A binder to this site on the DUF559 domain-containing protein from Hyphomonadaceae must accommodate several kinds of chemistry at once. Helices, strands and loops present acidic and basic side chains, exposed backbone and small nonpolar patches close together, and any polar group that is covered needs a replacement for the water it loses.

Target sequence: MTRRPDIHLARNLRQDMNAPEHVAWKALRGLRKYGFPVRRQHPIGGYVADFVVMSAQLVIEIDGSVHGSDGARQADAERQAYLESQGWEVLRIAAGDAMSGDYVFSLVSGKLGL

The starting binder is an antibody Fv: VH: QVQLVQSGAEVKKPGSSVKVSCKASGGTSRNYRISWVRQAPGQGLEWMGWILLNGGFTNYAQKFQGRVIITADESSNTAYMELNSLKSEDTAVYYCAKEVLLLVVSGGSPSWSRVFIWGQGTMVTVSS VL: DIVLTQTPLSLPVSLGDQASISCRSSQSLLSSSGGSDLHWYLQKPGQSPKLLIYKVSNRFSGVPDRFSGSGSGTDFTLKISRVEAEDLGVYFCSQTFSLGRATFGAGTKLELK

Computed backbone of the complex, before any changes:
Amino acid sequence: MTRRPDIHLARNLRQDMNAPEHVAWKALRGLRKYGFPVRRQHPIGGYVADFVVMSAQLVIEIDGSVHGSDGARQADAERQAYLESQGWEVLRIAAGDAMSGDYVFSLVSGKLGL
Amino acid sequence: QVQLVQSGAEVKKPGSSVKVSCKASGGTSRNYRISWVRQAPGQGLEWMGWILLNGGFTNYAQKFQGRVIITADESSNTAYMELNSLKSEDTAVYYCAKEVLLLVVSGGSPSWSRVFIWGQGTMVTVSS
Amino acid sequence: DIVLTQTPLSLPVSLGDQASISCRSSQSLLSSSGGSDLHWYLQKPGQSPKLLIYKVSNRFSGVPDRFSGSGSGTDFTLKISRVEAEDLGVYFCSQTFSLGRATFGAGTKLELK
């Protein structure tokens, strides 16, 4: 008896790819020419980071949970603490702010010292 | 306890090159970034670049692009900085500085802070 | 490029005085994990910089409690409640908000009157 978990996983991944993440990706891919290629949906330990810049040990998270529950806030804190303990710097960008590609590019470029 | 030991002082002629080593020991850190920073006599600190020991990624200050080469030997936990085409203005103490993570506990939610631990410095004198 | 501006550049004191050193950042240093990515180092004559205070207000191991730091975002202050002879030297602020480029204040020389 075989379930089709790939369909549910793909649906969940597509549901997680919202407009702010798409706008951010379009802006962030422009960092490649400056020596900072960006990867999407990168696994780190048991987590999947929205974006990473391997050459700078930077995780970029698009934070859409401005009204999250206490459980969601605790899980976010545990996730960030884990990533930091592994040597990653975490930059969180509110989903509303991520709707401006210029803002995302400027903020991340500043974080990278460009 | 992380410790950084640098190679000894050097006297160089203009036009030559210098290669300074920095061996890191102690500590268990997944942050592998080592920066090179210099300080001319009586002056402030000037960042030159960094290297990630794991993977060898580098980033150079534009002032030094093309003259500085930062390398590493991960097996010996040692970083190197080579500065070419030396001029008298390059006379300085050259420091390596390793990023380490320090725990910050503020009322319950721990976080990590990146700070520098510095080597002892290497004096490089460029004179004719 | 994040510019750190320290004031004063020279701070003459008598032993036992309170001292106050300012660092202003051209950009906010507020990190996603909370707090600001600003640190203080002391460089005594002939020595390398040594970490004093990290992430604004946290004293490094072995640093006496007469040292305190405060501030947020762009404006930061280091205070010494009672200056001792061993505190003399040059104080630097430094930021680690930018991962591609470390920057430092110009330094504040704490010296006897």
């Amino acid at each position: 008896m075989t379930r089709r978990p790939d369909i549910h996983l793909a649906r969940n991944l597509r549901q997680d790819m919202n407009a702010p993440e798409h706008v951010a990706w379009k802006a962030l891919r422009g960092l490649r020419k400056y020596g900072f290629p960006v990867r999407r949906q990168h696994p780190i330990g048991g987590y999947v980071a929205d974006f990473v810049v391997m050459s700078a040990q930077l995780v970029i998270e698009i934070d859409g949970s401005v009204h999250g529950s206490d459980g969601a806030r605790q899980a976010d804190a545990e996730r960030q603490a884990y990533l930091e303990s592994q040597g990653w710097e975490v930059l969180r960008i509110a989903a509303g702010d991520a709707m401006s590609g210029d803002y995302v590019f400027s903020l991340v470029s500043g974080k990278l010292g460009l | 306890q992380v410790q950084l030991v640098q190679s000894g002082a050097e006297v160089k002629k203009p036009g030559s090159s210098v290669k300074v080593s920095c061996k890191a020991s102690g500590g268990t850190s997944r942050n592998y970034r080592i920066s090179w920073v210099r300080q001319a006599p009586g002056q402030g600190l000037e960042w030159m670049g960094w290297i990630l020991l794991n993977g060898g990624f580098t980033n150079y200050a534009q002032k030094f692009q093309g003259r500085v080469i930062i390398t590493a030997d991960e097996s010996s936990n040692t970083a190197y900085m080579e500065l070419n085409s030396l001029k008298s203005e390059d006379t300085a103490v050259y420091y390596c500085a390793k990023e380490v993570l320090l725990l910050v506990v503020s009322g319950g939610s721990p976080s990590w802070s990146r700070v520098f631990i510095w080597g002892q410095g290497t004096m490089v004198t460029v004179s004719s | 490029d994040i510019v750190l501006t320290q004031t004063p550049l020279s701070l003459p004191v008598s032993l036992g005085d309170q001292a106050s050193i300012s660092c202003r950042s051209s950009q906010s240093l507020l990190s996603s994990s909370g707090g600001s990515d600003l640190h203080w180092y002391l460089q005594k004559p002939g020595q390398s910089p040594k970490l004093l205070i990290y992430k604004v207000s946290n004293r490094f191991s072995g640093v006496p409690d007469r040292f305190s730091g405060s501030g947020s975002g762009t404006d930061f202050t280091l205070k010494i409640s009672r200056v001792e002879a061993e505190d003399l030297g040059v104080y630097f602020c430094s930021q680690t908000f930018s991962l591609g480029r470390a920057t430092f204040g110009a330094g504040t020389k704490l010296e006897l009157k």

All structures and effects described here are predictions, and none comes from a binding measurement. The prefixes H: and L: mark the binder's heavy and light chains, and numbered residues without a prefix belong to the target. Numbering is sequential along each chain and follows no antibody scheme.

At the outset, CDR-H3 lays H:Trp112 against Glu84 and Ser85 and pairs H:Arg114 with Glu89, while CDR-H2 covers Ser55. CDR-L1 hydrogen-bonds to the backbone of Val90 and Arg92, and CDR-L3 runs along Lys111 to Gly113. Each variant is built on and compared with the baseline, the best design up to that point.

## Positions H:31 and L:101

Grafting H:p.Asn31Arg/L:p.Arg101Pro onto the starting design greatly loosens its predicted grip. Originally H:Asn31 only grazes Gln57, and L:Arg101 only grazes Gly113. The variant cannot be placed reliably on the target, so its contacts are unknown. Proline may distort CDR-L3, but the two effects cannot be separated.

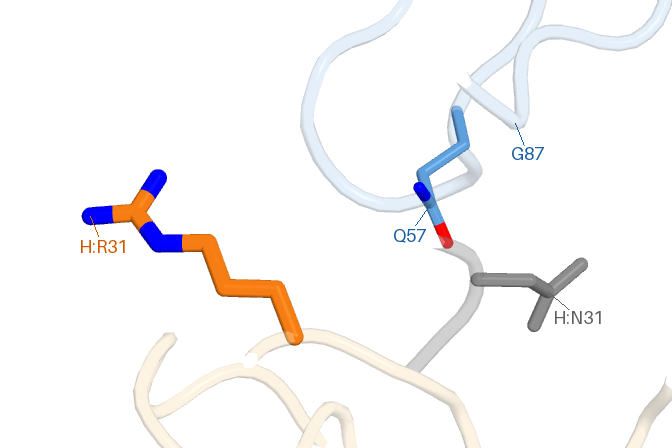
H:p.Asn31Arg, laid onto the earlier pose, with the old side chain gray, the new one orange, and target residues Gln57 and Gly87 blue. The close-ups each come from a single predicted structure, whose polar contacts are dashed; the discussion ignores those that don't recur across predictions.

## Position L:98

The L:p.Ser98Val variant is a stronger predicted binder and becomes the baseline. Serine's hydrogen bond to the Gly113 backbone gives way to light contact along Gly110 to Gly113. L:Leu99 gains packing against Lys111, while L:Gly100 loses its backbone bond to Leu112. The β-branched valine may favor a loop shape whose fit outweighs the lost bonds.

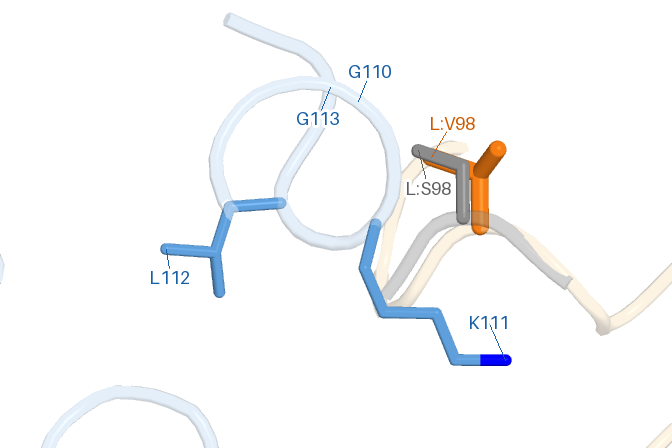
L:p.Ser98Val beside Gly110, Lys111, Leu112 and Gly113.

## Positions H:29 and H:101

The computed effect of H:p.Ser29Phe/H:p.Leu101Pro on binding is a reduction. Neither residue at H:29 holds a steady contact. H:Leu101 brushes Glu84, Ser85 and Gly87, whereas proline brushes only Glu84. H:Tyr32 and H:Phe57 gain contacts, but H:Arg30 lets go of Gln57 and no longer packs against Gln86, and H:Leu52 loses its packing with Ser55. This suggests a resettling of the heavy chain, attributable to neither substitution alone.

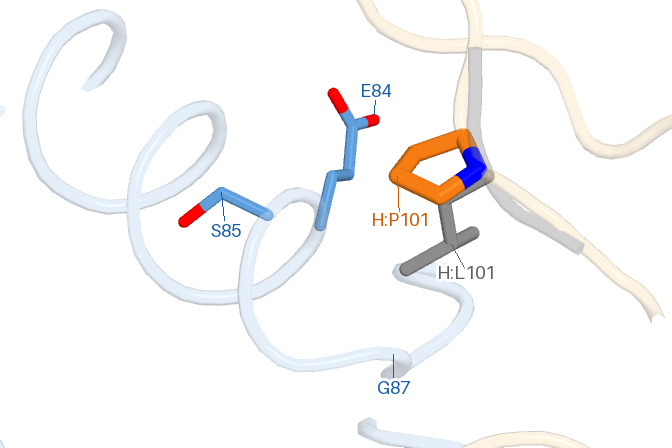
H:p.Leu101Pro near Glu84, Ser85 and Gly87.

## Positions H:101 and L:98

Introducing H:p.Leu101Lys/L:p.Val98Ser sharply weakens the modelled grip. Both original residues touch the target lightly, and no dependable arrangement emerges for the variant. Lysine might seem suited to nearby Glu84, yet no benefit appears. Since the starting design tolerates serine at L:98, the lysine is a plausible contributor, though it is not tested alone.

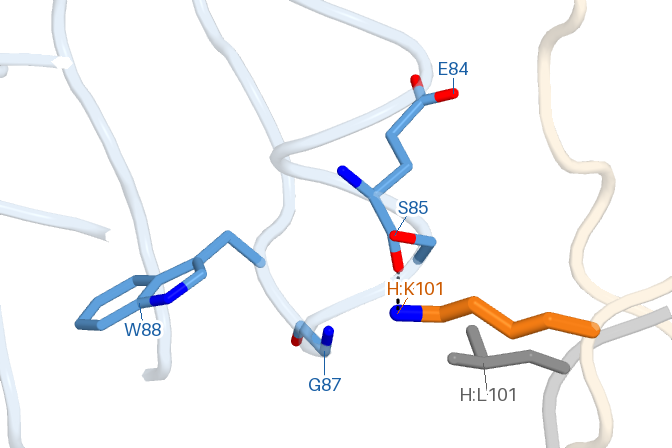
H:p.Leu101Lys with Glu84, Ser85, Gly87 and Trp88.

## Position L:32

Set against the baseline, L:p.Ser32Leu is predicted to be a much weaker binder. L:Ser32 hydrogen-bonds to the backbone of Val90, in a target strand, and with leucine the complex has no trustworthy geometry. A close approach to backbone probably calls for a small polar side chain, and leucine adds bulk while removing the hydroxyl.

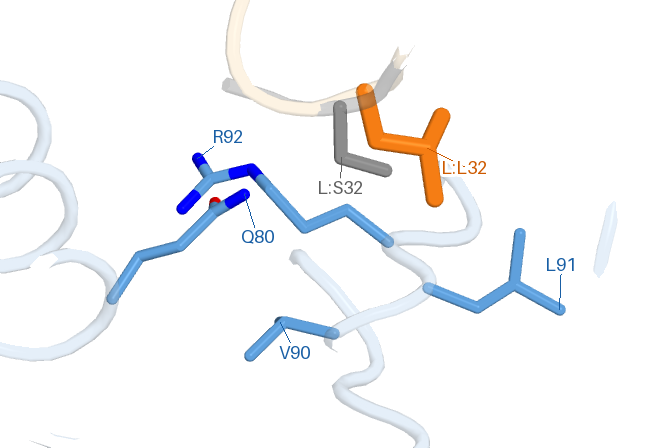
L:p.Ser32Leu, superimposed on the earlier pose, with Gln80, Val90, Leu91 and Arg92.

## Position L:101

The predicted effect of L:p.Arg101Tyr is essentially neutral, so arginine stays. Arginine skims Gly113, and tyrosine skims Leu112 and Gly113. Neither engages the target firmly, which suggests that the positive charge at this position contributes little.

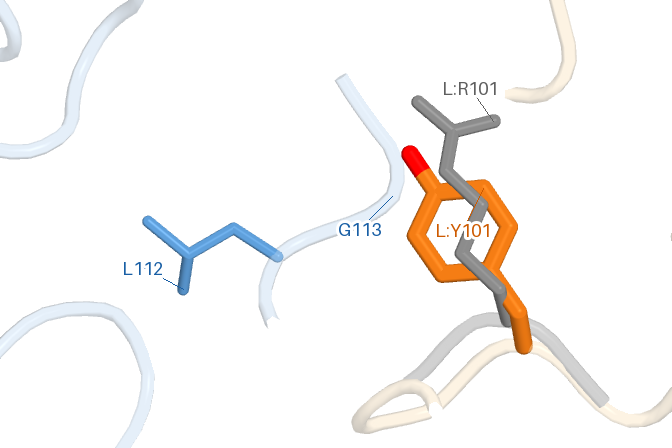
L:p.Arg101Tyr next to Leu112 and Gly113.

## Position L:33

Grafting L:p.Ser33Lys onto the baseline loosens its computed grip. Serine's hydrogen bond to Glu84 becomes a salt bridge, but neighboring L:Ser32 loses its bond to the Val90 backbone. An ion pair must pay for shedding water and restraining a flexible side chain, and here it may also disturb the seating of CDR-L1.

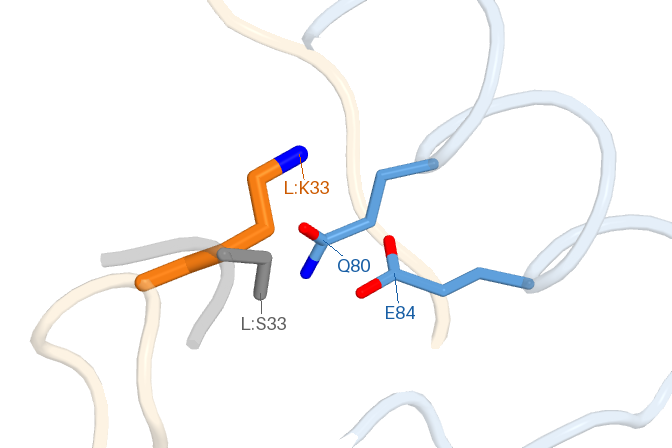
L:p.Ser33Lys with Gln80 and Glu84.

## Position L:37

The L:p.Asp37Asn variant is modelled as a weaker binder than the baseline. L:Asp37 lies close to the like charge of Glu89. Asparagine removes that repulsion but forms no lasting contact, and the backbone bond from H:Arg30 to Gln57 disappears. The local contacts do not explain the decline, though they indicate that neutralizing the charge is not enough.

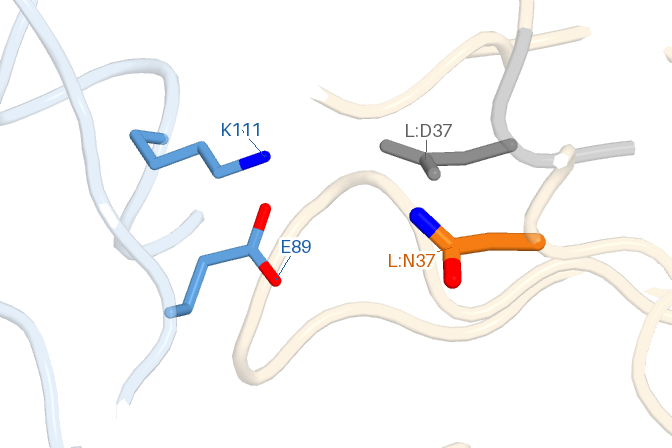
L:p.Asp37Asn near Glu89 and Lys111.

## Positions L:97 and L:99

The effect of L:p.Phe97Tyr/L:p.Leu99Ile on predicted binding is an improvement, and both substitutions are carried forward. Tyrosine keeps phenylalanine's backbone hydrogen bond and packing with Lys111. Isoleucine retains leucine's contacts with Leu58, Glu89 and Lys111, including the bond between backbones, and also reaches Ala56.

Elsewhere H:Trp112 gains contact with Ala81, while the bonds from H:Arg30 to Gln57 and L:Ser32 to Val90 are lost. Better filling of the nonpolar patch at Ala56 and Leu58 is a reasonable interpretation, but the gain belongs to the pair.

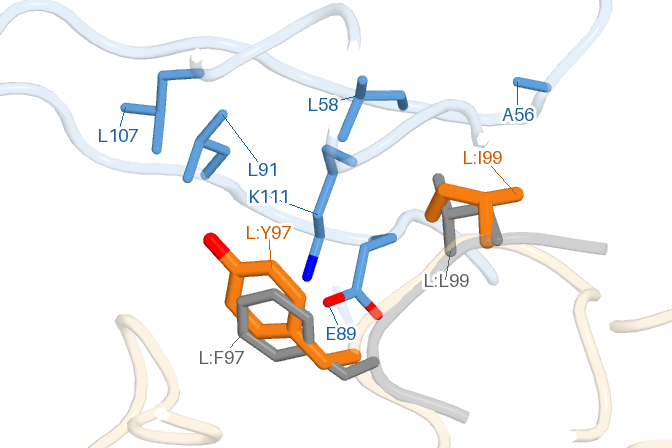
L:p.Phe97Tyr/L:p.Leu99Ile among Ala56, Leu58, Glu89, Leu91, Leu107 and Lys111.

## Position L:37 revisited

Adding L:p.Asp37Tyr tightens the predicted grip and sets a new baseline. In place of a carboxylate facing Glu89, a ring now rests against the glutamate and a hydroxyl hydrogen-bonds to it. H:Arg114 gives up its packing with Glu89 and a bond to the Trp88 backbone, and H:Trp112 loses Ala81. Unlike asparagine, tyrosine replaces repulsion with direct contact, which probably accounts for the difference.

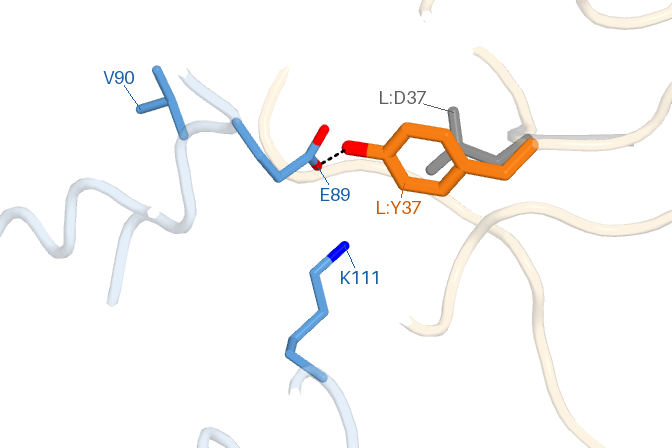
L:p.Asp37Tyr with Glu89, Val90 and Lys111.

## Positions H:52 and H:114

The H:p.Leu52Val/H:p.Arg114Met variant is expected to bind more weakly than the baseline. The shorter valine scarcely reaches Ser55, against which leucine packs. Methionine lies against Gly87 but cannot reproduce arginine's hydrogen bond to that residue's backbone. Either loss, or both, could underlie the result.

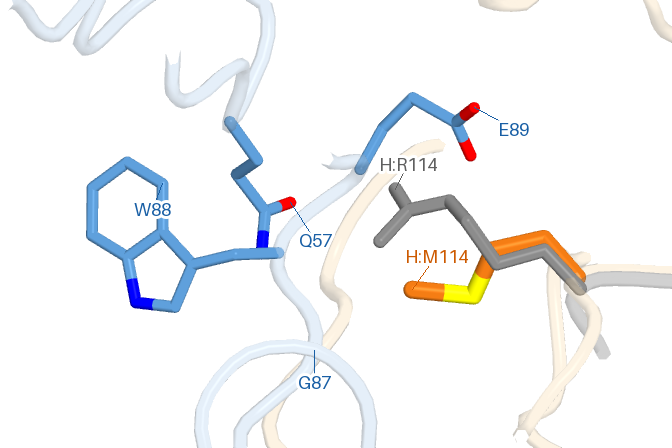
H:p.Arg114Met beside Gln57, Gly87, Trp88 and Glu89.

## Position H:111

The modelled effect of H:p.Ser111Asp is a large reduction in binding. Serine makes only glancing contact with Ala81 and Glu84, but aspartate brings a negative charge up to Glu84, and the backbone bond from H:Trp112 to that glutamate is lost. A new salt bridge from H:Arg114 to Glu89 does not compensate. Repulsion probably unseats this part of CDR-H3, so even a marginal contact position can be sensitive to charge.

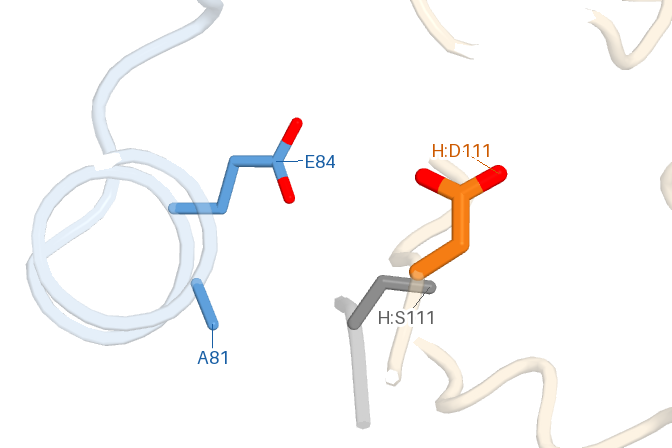
H:p.Ser111Asp near Ala81 and Glu84.

## Positions H:112 and L:98

Placing H:p.Trp112Asn/L:p.Val98Ser on the baseline greatly loosens its predicted hold. Tryptophan covers Glu84 and Ser85 and bonds to Glu84 through its backbone, whereas asparagine rests only against Gly87. Serine at L:98 brushes less of the target than valine does. L:Ser32 also loses its bond to Arg92, although H:Arg114 and L:Arg101 gain contacts. Loss of the broad indole surface is a likely factor, but the serine may share responsibility.

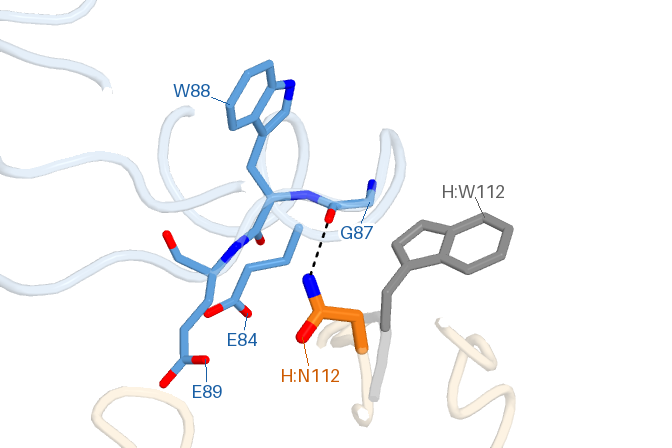
H:p.Trp112Asn, with the old binder laid onto the new pose, near Glu84, Gly87, Trp88 and Glu89.

## Position H:110

The H:p.Pro110Lys variant is computed to be a roughly equivalent binder and is not kept. Proline and lysine both just reach Ala81, and H:Arg114 regains packing with Glu89. That such different residues perform alike suggests a position on the rim of the interface.

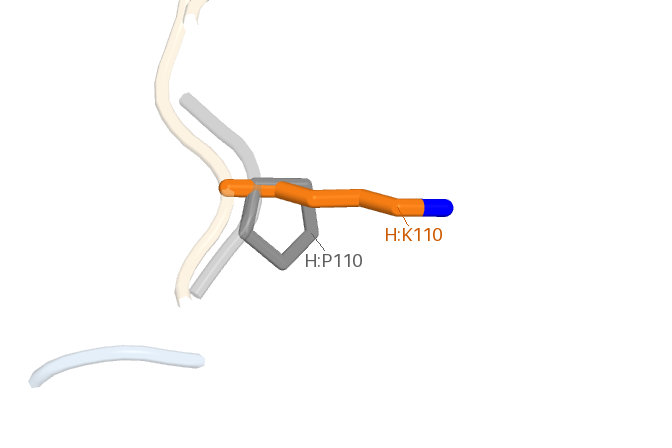
H:p.Pro110Lys, with no target residue close enough to be drawn.

## The ring at L:37

Judged against the baseline, L:p.Tyr37Phe is about neutral for predicted binding, and tyrosine is retained. Phenylalanine loses the hydrogen bond to Glu89 but still lies against it, while L:Ser33 gains a bond to Glu84. Together with the asparagine result, this points to the ring as more important than its hydroxyl.

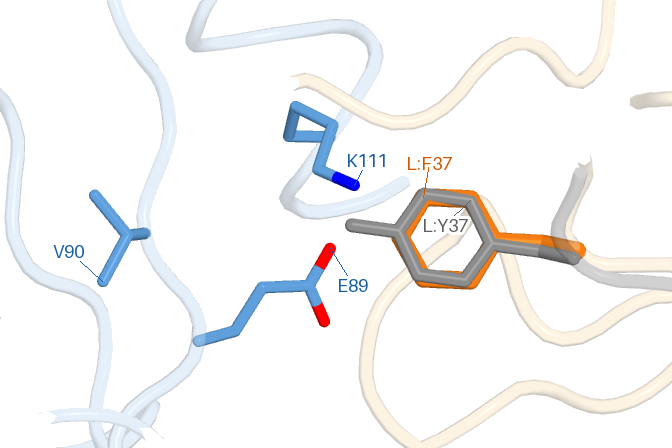
L:p.Tyr37Phe beside Glu89, Val90 and Lys111.

## Position H:30

Grafting H:p.Arg30Leu onto the baseline leaves its modelled grip about unchanged, and the substitution is not adopted. Arginine leans on Gln86, whereas leucine finds no steady partner. H:Trp112 picks up Ala81 as H:Leu52 loses its packing with Ser55. The arginine's contact appears dispensable, or at least readily offset.

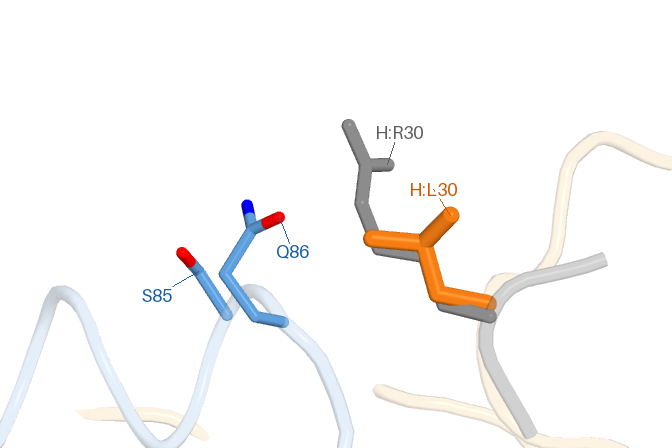
H:p.Arg30Leu near Ser85 and Gln86.

## Position L:33 revisited

The L:p.Ser33Phe variant is predicted to bind about as well as the baseline, which stands. Serine, here hydrogen-bonded to Gln80, gives way to a ring that contacts Asp76, Ala77, Gln80 and Arg92. H:Arg114 also gains packing and a salt bridge with Glu89. The added contact brings no clear advantage, perhaps because covering such polar surface costs as much as it returns.

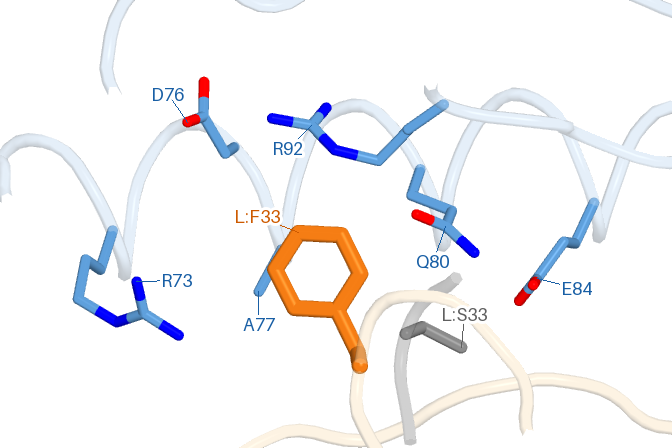
L:p.Ser33Phe among Arg73, Asp76, Ala77, Gln80, Glu84 and Arg92.

## What the site asks of a binder

The best design carries L:p.Asp37Tyr/L:p.Phe97Tyr/L:p.Ser98Val/L:p.Leu99Ile with an unchanged heavy chain. It is predicted to bind far better than the starting design, although confidence in its modelled interface is moderate.

Final sequence: VH: QVQLVQSGAEVKKPGSSVKVSCKASGGTSRNYRISWVRQAPGQGLEWMGWILLNGGFTNYAQKFQGRVIITADESSNTAYMELNSLKSEDTAVYYCAKEVLLLVVSGGSPSWSRVFIWGQGTMVTVSS VL: DIVLTQTPLSLPVSLGDQASISCRSSQSLLSSSGGSYLHWYLQKPGQSPKLLIYKVSNRFSGVPDRFSGSGSGTDFTLKISRVEAEDLGVYFCSQTYVIGRATFGAGTKLELK

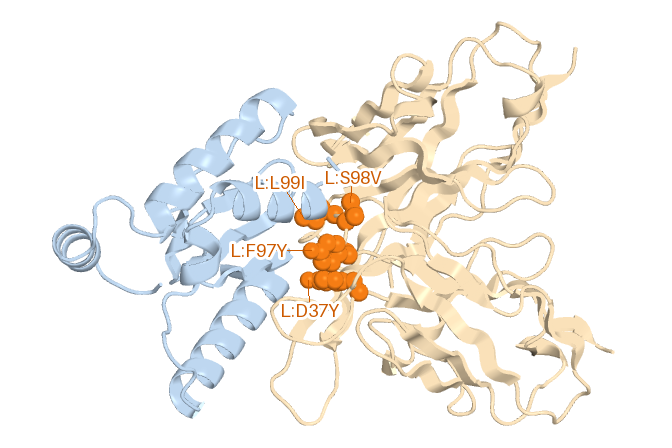
The whole final complex, with the target pale blue, the binder pale orange, and side chains that differ from the start as orange spheres.

In the light chain, the predictions favor an aromatic ring at L:37 against Glu89 and a small hydrogen-bonding residue at L:32 beside the target strand. In CDR-L3 they favor valine at L:98 and, as a pair, tyrosine at L:97 on Lys111 and isoleucine at L:99 over Ala56 and Leu58.

In the heavy chain, they favor keeping the broad ring of H:Trp112 on Glu84 and Ser85, the hydrogen-bond donor H:Arg114 at Gly87, and the aliphatic H:Leu52 and H:Leu101, although this evidence comes from paired substitutions. H:Arg33 bonds to the Ala56 backbone and H:Phe57 covers Ser55, but neither is varied. Positions H:30, H:110 and L:101 each tolerate a very different side chain, and L:33 accepts serine or phenylalanine.

The predictions argue against negative charge at H:111 or L:37, where it faces Glu84 or Glu89, and against leucine's bulk at L:32. They also give no support to simply adding lysine near Glu84, and instead prefer close packing that preserves the backbone hydrogen bonds to Glu84 and Lys111.